# An antibody Fv against the helix and loops of a HeH/LEM domain

A glutamate stands near the end of a short, alanine-rich helix in the target, a HeH/LEM domain-containing protein from Burkholderiales. That helix and its flanking loops form the site. The structures here are predictions, and every binding outcome is computed from them, not measured.

Target: MAKLIKAFKGVMDGDIYPTTFEVGDECPPELEAGALELGALGDETLAPEDMTAAQIKAALEAKGIEYKASASKAELVELLAGAGE

Starting Fv: VH: DVQLQESGPSLVKPSQTLSLTCSVTGDSVARNIWSWIRKFPGNRLEYMGYVYPNGRASYNPSLKSRISITRDTSKNQYYLDLNSVTTEDTATYYCANDPLTYWGQGTLVTVSA VL: DIVLTQSPATLSVTPGNSVSLSCRASQSVDRDLHWYQQKSHESPRLLIKFASRRASGIPSRFSGSGSGTDFTLSINSVETEDFGMYFCQQDNGEPPTFGGGTKLEIK

Backbone model:
């Protein structure tokens, strides 16, 4: 039972829509593989609202996700949240 | 606990390069974002720039042609180089993480002939 | 650059009284506004992050509020250790910028 180190969206068995799991929540065992692949398991993570714009950019670059230099923090947060595709 | 310590010269002549080192203990320079901030006489603070975990740096545009922030992950240090200094660069220089939770003690650098 | 205007420049207070310090941004910074204390001969100390969240180890007499362009740091029942400089800082826009500071001094 791993704790999430960043926010993670996953679809539980029997659900149609994703459930958002926050930093510090227990990761459901059925979603652990997906969470690990997205880097949501490990040491402490911050929710996007607890991250600076620089921290969000660093996370996007670590995942290989491009963003515009002019992107607002809200746009950066959406990009990071959508990385669970 | 994270500790940061600035080191470097306290006096630099005009037109020379100001070079400072920040030594970090309790955290990895390779894993986080690391910043340089300076405080001028009269209590004005300026955010100079920072370096990302992948080694890329971001600079205040007012300094972009003169500033370089680099790091050496094997020594757990990161560096500030500020070229072509003038007396207006006289300030106390701080290294800090991001968000600015941990700060070094600051080092006063005077630029004078 | 986003300009942060702090007021008043100096605030004189008797210990035990409460005060509020203002920071006004030239454009919206959403909640990306942080507060620091700097006492003489010390480095800045993070007090409040993201407008309203106290940093670890900060006494509950410190609180922050606001969003967008208007922000307030409140100190309830000021103690003698609280005197010094207070700065706000934004990191919503590039470059990050600081306010000019408010000096909190004994009345």
């Amino acid at each position: 039972m791993a704790k999430l180190i960043k926010a993670f969206k996953g679809v539980m068995d029997g659900d149609i829509y994703p459930t958002t799991f926050e930093v510090g929540d227990e990761c459901p065992p059925e979603l652990e593989a997906g969470a690990l692949e997205l880097g949501a398991l490990g040491d402490e993570t911050l929710a996007p609202e607890d991250m600076t714009a620089a921290q969000i950019k660093a996370a996007l670059e670590a995942k290989g996700i491009e963003y515009k230099a002019s992107a607002s923090k809200a746009e950066l947060v959406e990009l990071l949240a959508g990385a669970g595709e | 606990d994270v500790q940061l310590q600035e080191s470097g010269p306290s006096l630099v002549k005009p037109s020379q390069t100001l070079s400072l080192t920040c030594s970090v203990t309790g955290d990895s320079v390779a894993r986080n974002i690391w910043s340089w901030i300076r405080k001028f006489p009269g209590n004005r603070l300026e955010y100079m720039g920072y370096v990302y975990p992948n080694g890329r740096a971001s600079y205040n545009p007012s300094l972009k042609s003169r500033i370089s922030i680099t790091r050496d992950t094997s020594k757990n240090q990161y560096y500030l180089d500020l070229n072509s200094v003038t007396t207006e660069d006289t300030a106390t220089y701080y290294c800090a993480n991001d968000p600015l939770t941990y700060w070094g003690q600051g080092t006063l650098v005077t630029v004078s002939a | 650059d986003i300009v942060l205007t702090q007021s008043p420049a100096t605030l004189s207070v008797t210990p035990g009284n409460s005060v509020s310090l203002s920071c006004r941004a030239s454009q919206s910074v959403d909640r990306d506004l942080h507060w620091y204390q700097q006492k003489s001969h010390e480095s800045p100390r993070l007090l409040i992050k993201f407008a309203s969240r106290r940093a670890s180890g900060i006494p509950s007499r410190f609180s922050g509020s606001g969003s967008g362009t208007d922000f307030t740091l409140s100190i309830n029942s000021v103690e003698t250790e609280d005197f010094g400089m207070y700065f706000c800082q934004q990191d919503n826009g590039e470059p990050p910028t600081f306010g000019g500071g408010t000096k909190l001094e004994i009345k």

HC and LC mark the antibody's heavy and light chains, each numbered sequentially; residues without either label belong to the target. Initially, HC Ile33, Tyr50 and Tyr52 lie along the helix, while HC Asn54 and Arg56 meet target Glu61. The light chain makes salt bridges to target Asp50, Lys57 and Lys73.

## CDR-H2 and the helix glutamate

The first candidate combines HC p.Asn54Tyr with LC p.Phe50Ile, and predicted binding is much weaker than for the start. HC Asn54 had hydrogen-bonded to Glu61, and LC Phe50 in CDR-L2 had covered Asp50, Met51 and Thr52. No reliable pose emerges, so the new contacts are unknown.

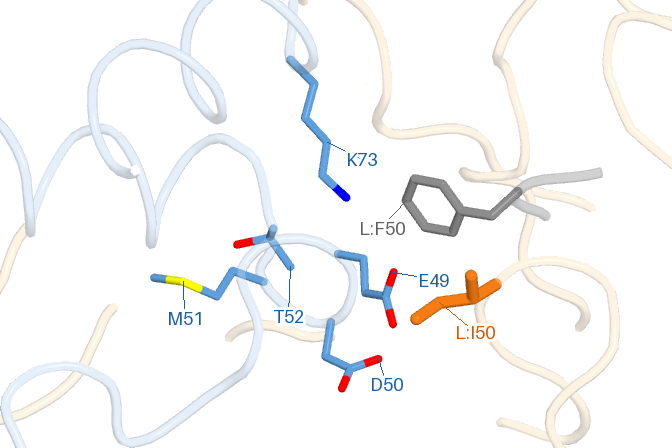
LC p.Phe50Ile near target Asp50, Met51 and Thr52, with the old side chain gray, the new one orange and target residues blue. Each close-up shows one of several predicted models, with close polar atoms joined by dashes; the text counts only contacts that most of the models share.

HC p.Tyr52Thr with HC p.Asn54Lys is predicted to boost binding. The tyrosine lay against Ala54, Lys57 and Ala58; the smaller threonine keeps Ala58 and hydrogen-bonds to Glu61. HC Lys54 rests against that glutamate, replacing a hydrogen bond with a plausibly favorable positive charge. HC Tyr50 also gains a hydrogen bond to Lys57, and HC Arg56 one to the Tyr67 backbone. Both mutations carry forward in the best design so far.

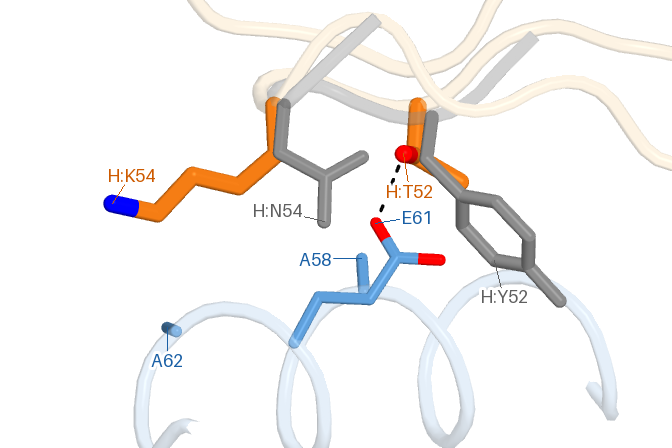
HC p.Tyr52Thr and p.Asn54Lys by target Ala58, Glu61 and Ala62, with the old binder overlaid on the new pose.

With HC p.Lys54Ser and HC p.Ser58Val, predicted affinity is far lower. The new serine hydrogen-bonds to Glu61, but HC Thr52 loses its bond there, as does HC Tyr50 with Lys57. HC Val58 gives up the old serine's faint contact with Lys57. One new bond apparently cannot replace the surrounding network.

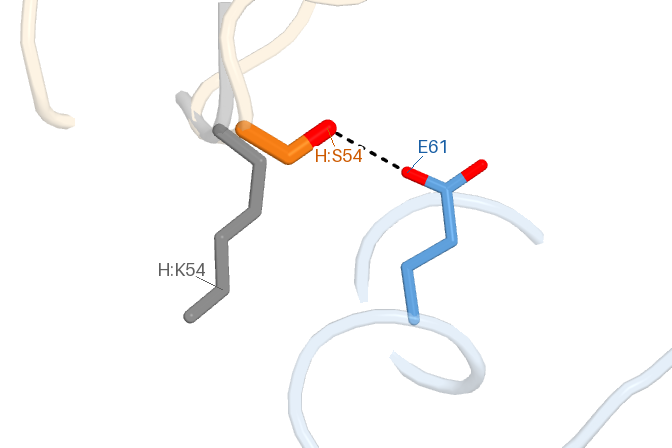
HC p.Lys54Ser beside target Glu61, with the old binder overlaid on the new pose.

## Around target Thr52

LC p.Phe50Leu together with LC p.Glu94Ile leaves predicted binding about the same. Leucine reaches only Asp50, dropping Met51 and Thr52. Isoleucine in CDR-L3 still touches Ser70 but cannot form the salt bridge to Lys57. Neither the ring nor that bridge seems essential here, but the pair is not kept.

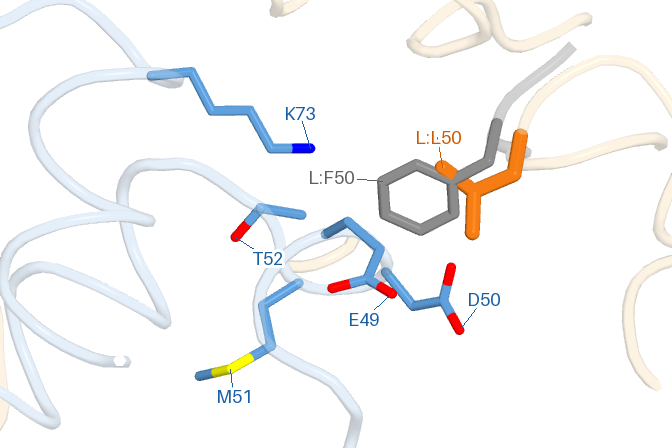
LC p.Phe50Leu near target Asp50, Met51 and Thr52.

The candidate carrying HC p.Lys54Thr and HC p.Asp98Glu is expected to be a much weaker binder. The longer acid in CDR-H3 keeps the hydrogen bond to Thr52 and adds contact with Ala54 and Gln55, whereas HC Thr54 only grazes Glu61. As with serine at HC 54, the hydrogen bonds from HC Tyr50 and Thr52 vanish, suggesting that the lysine supports its neighbors.

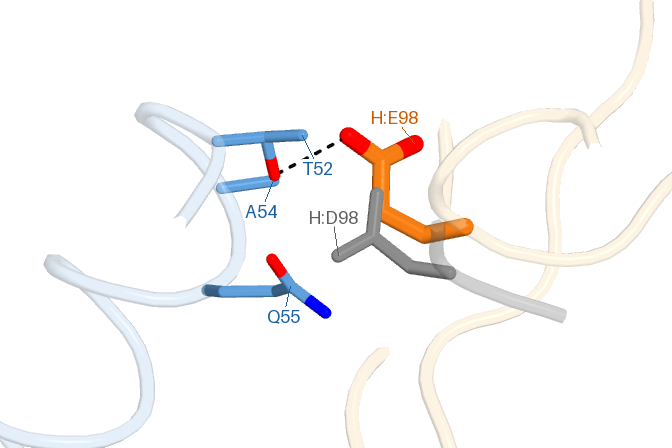
HC p.Asp98Glu beside target Thr52, Ala54 and Gln55.

HC p.Pro99Leu plus LC p.Ser56Asn is predicted to diminish binding. The CDR-H3 proline touched Thr52 and Gln55; leucine retains only Thr52, from which LC Phe50 and Asp91 withdraw. LC 56 merely brushes Glu37 before and after, so losing the compact, rigid proline is the likelier cause.

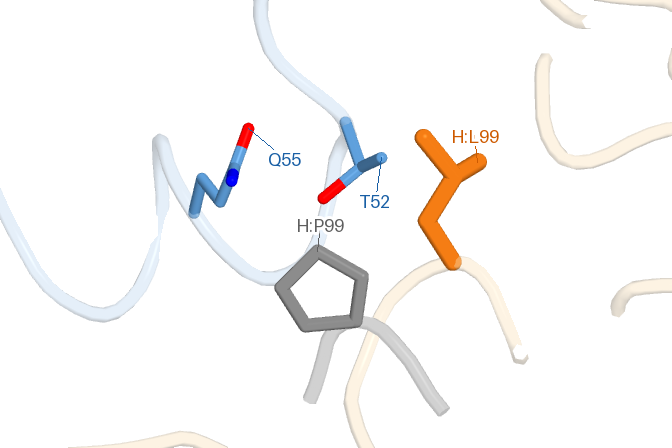
HC p.Pro99Leu beside target Thr52 and Gln55.

For HC p.Thr52Ala with LC p.Asp91Pro, predicted affinity is lower. Alanine has no hydroxyl for Glu61. Proline stays against Thr52 but loses the aspartate's hydrogen bond to the Ala53 backbone, at the start of the helix. The pose shifts, and although LC Asn92 takes up a bond to Ala53, HC Tyr50 and Arg56 lose bonds to Lys57 and the Tyr67 backbone.

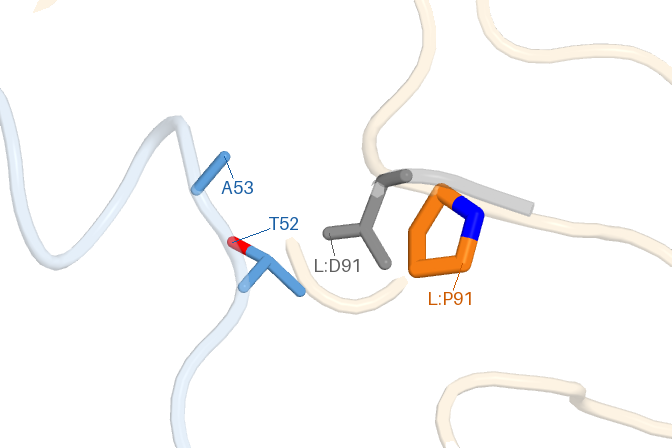
LC p.Asp91Pro beside target Thr52 and Ala53.

## The Tyr67 loop and the start of the helix

Pairing HC p.Ser58Arg with LC p.Lys49Arg makes predicted binding much weaker. The framework arginine at LC 49 gains only a glancing contact with Glu37. HC Arg58 forms a salt bridge to Glu61 and a hydrogen bond to Tyr67, but sits close to the positive Lys57, and HC Arg56 loses hold of Tyr67. Repulsion and competition between the arginines may outweigh the additions.

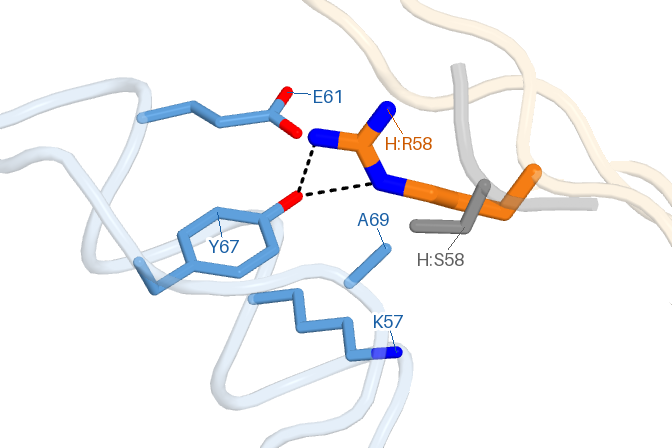
HC p.Ser58Arg among target Lys57, Glu61, Tyr67 and Ala69.

HC p.Thr52Ser and HC p.Asp98His give a candidate expected to be a weaker binder. Serine preserves the Glu61 hydrogen bond but, lacking threonine's methyl group, loses Ala58. Histidine keeps the bond to target Thr52 and spreads onto Ala54 and Gln55, as glutamate did. Meanwhile HC Tyr50 loses its bond to Lys57 and HC Arg56 loosens from Tyr67.

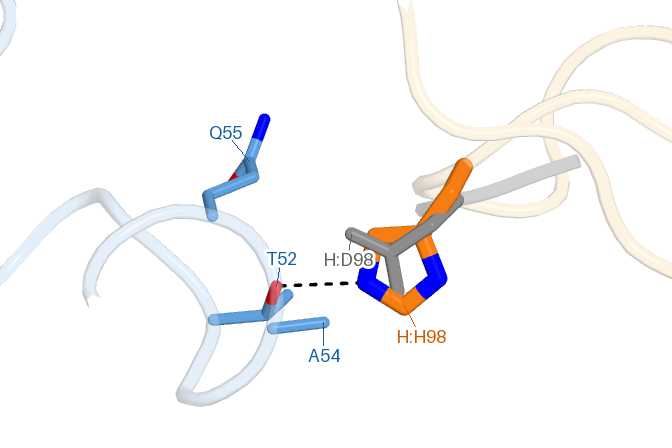
HC p.Asp98His beside target Thr52, Ala54 and Gln55.

With LC p.Arg53Thr and LC p.Asp91Arg, predicted affinity is far lower, and the complex cannot be placed with confidence. Threonine cannot reproduce the salt bridge to Asp50. Arginine replaces the acid that bonded to the Ala53 backbone, and a positive charge generally suits the start of a helix poorly. Either could be responsible.

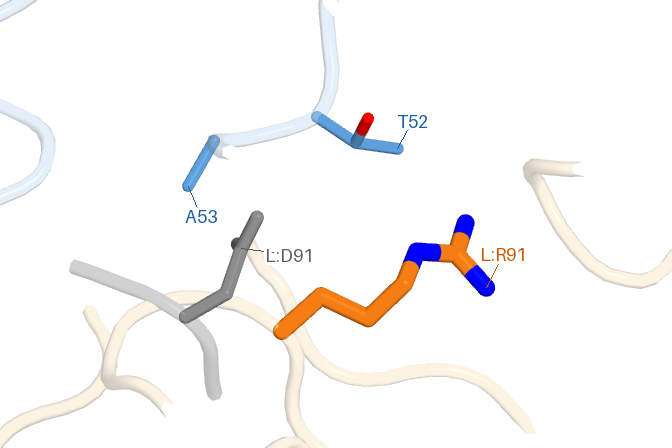
LC p.Asp91Arg near target Thr52 and Ala53.

Predicted binding is stronger with HC p.Asp98Asn and LC p.Pro95Phe. Asparagine keeps the hydrogen bond to Thr52 with less packing, and neither residue at LC 95 steadily touches the target. The salt bridge from LC Glu94 to Lys57 disappears, and CDR-L2 packs less closely. The contacts do not explain the gain; removing a charge from the interface or reshaping CDR-L3 might. Both mutations join the best design so far.

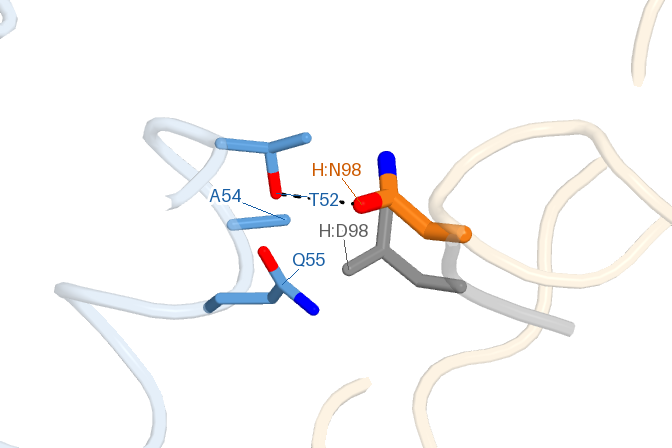
HC p.Asp98Asn beside target Thr52, Ala54 and Gln55.

## The target lysines and the rim

HC p.Pro53Glu alongside LC p.Asp32Glu is predicted to diminish binding. HC 53 still only skims Ala58, and the longer CDR-L1 acid keeps its salt bridge to Lys73. However, the pose moves: HC Arg56 gains a salt bridge to Glu61, while HC Ile33 leaves Ala58 and HC Tyr50 leaves Lys57. Extra reach or a less rigid CDR-H2 may unseat the antibody.

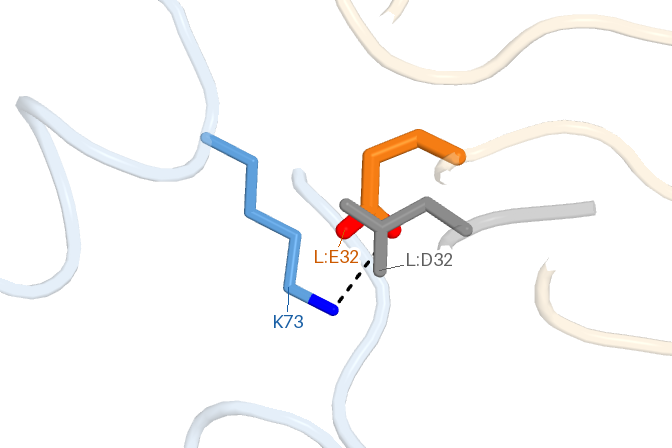
LC p.Asp32Glu beside target Lys73.

Under HC p.Tyr50Trp and HC p.Arg56Lys, predicted affinity is essentially unchanged. Tryptophan still covers Ala54 and Lys57, though hydrogen bonds to Lys57 from HC 50 and Ser58 go. Lysine stays against Glu61 and Tyr67 without arginine's Glu66 salt bridge or Tyr67 hydrogen bonds. The retained packing may matter more than those bonds. Neither mutation is adopted.

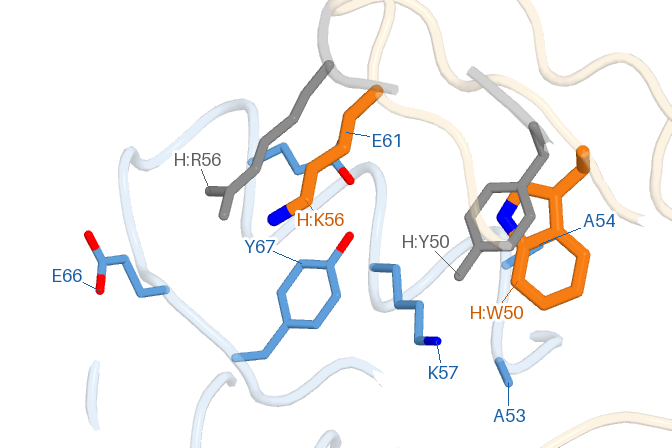
HC p.Arg56Lys and p.Tyr50Trp near target Ala54, Lys57, Glu61, Glu66 and Tyr67.

The combination of HC p.Arg31Lys and LC p.Asp91Phe is expected to be a far weaker binder. HC 31 stays clear of the target. The phenylalanine contacts Thr52, Ala53 and Ala54 but cannot bond to the Ala53 backbone, and HC Tyr50 and Thr52 lose packing along the helix. A ring covering backbone that needs a polar partner is the likelier problem.

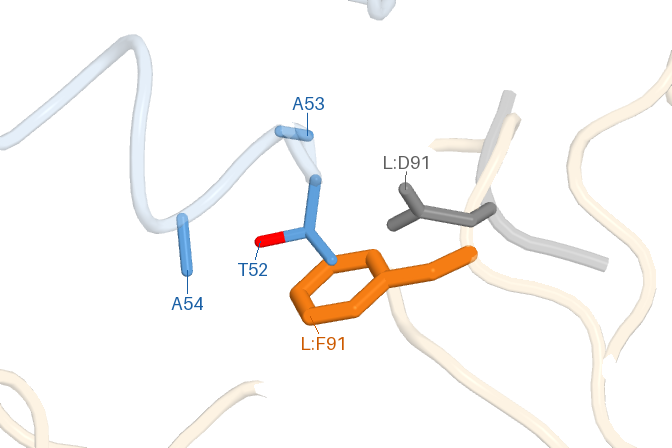
LC p.Asp91Phe beside target Thr52, Ala53 and Ala54.

For HC p.Tyr50Phe with LC p.Phe50Asn, predicted binding is much weaker, with no dependable pose. The first removes the hydroxyl that bonded to Lys57; the second puts a small amide where a ring covered Asp50 and Met51. Since the tryptophan candidate managed without that bond, suspicion leans toward the light chain, though nothing isolates it.

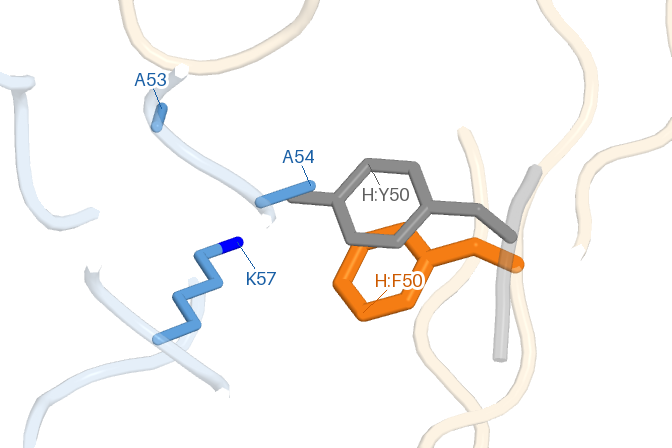
HC p.Tyr50Phe near target Ala53, Ala54 and Lys57, with the variant overlaid on the earlier design's pose.

HC p.Gly26Ser and HC p.Arg31Thr leave predicted affinity about level. Neither CDR-H1 position makes steady target contact before or after, which fits the lack of effect. The pair is not retained.

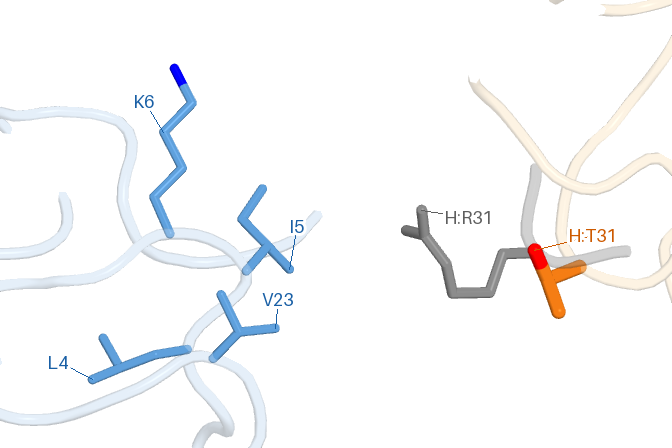
HC p.Arg31Thr with target Leu4, Ile5, Lys6 and Val23.

With HC p.Lys54Arg and LC p.Glu94Gln, predicted binding shows no clear change. Arginine keeps a long, positive side chain against Glu61 and also reaches Ala62, hydrogen-bonding to its backbone. Glutamine touches Ser70 just as glutamate did. Both seem acceptable substitutes, and the best design so far stands.

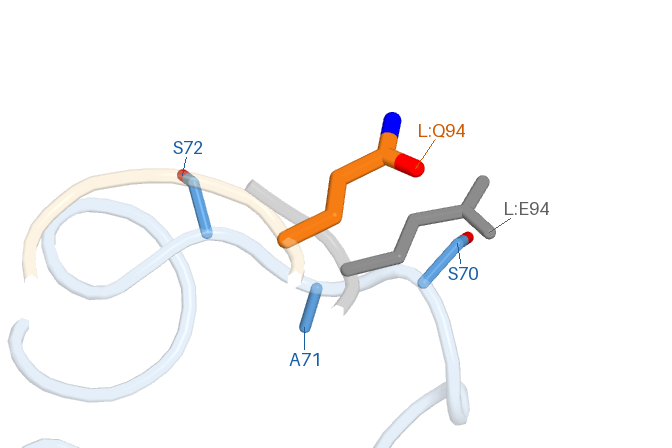
LC p.Glu94Gln near target Ser70, Ala71 and Ser72.

## The whole interface

The best design overall carries HC p.Tyr52Thr, HC p.Asn54Lys, HC p.Asp98Asn and LC p.Pro95Phe. Its modelled interface is confident, and it is expected to be a much stronger binder than the start.

Final Fv: VH: DVQLQESGPSLVKPSQTLSLTCSVTGDSVARNIWSWIRKFPGNRLEYMGYVTPKGRASYNPSLKSRISITRDTSKNQYYLDLNSVTTEDTATYYCANNPLTYWGQGTLVTVSA VL: DIVLTQSPATLSVTPGNSVSLSCRASQSVDRDLHWYQQKSHESPRLLIKFASRRASGIPSRFSGSGSGTDFTLSINSVETEDFGMYFCQQDNGEFPTFGGGTKLEIK

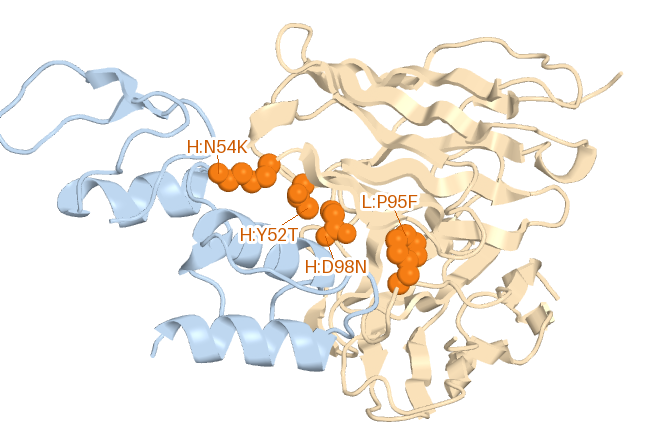
The final complex, with the target pale blue, the binder pale orange and side chains that differ from the start as orange spheres.

Because every candidate changes two residues, preferences at single positions remain inferences. Around target Glu61, the predictions favor threonine at HC 52 and long, positive side chains at HC 54 and 56, the latter also reaching Tyr67. Along the helix, they favor an aromatic at HC 50 over Ala54 and Lys57, with HC Ile33 alongside and a small serine at HC 58.

Near target Thr52, the favored arrangement is a compact, neutral hydrogen-bonding residue at HC 98, proline at HC 99 and LC Asp91 meeting the Ala53 backbone. At the edges, LC Phe50 covers Asp50, with leucine tolerated, while LC Arg53 pairs with Asp50 and LC Asp32 with Lys73. LC 94 and HC 31 appear permissive, and the role of LC Phe95 is unresolved.

The predictions argue against shrinking HC 54, placing arginine beside target Lys57 at HC 58, enlarging HC 98 or replacing LC Asp91 with proline or a bulky residue. They favor preserving the fit along the helix over adding contacts that displace neighboring side chains.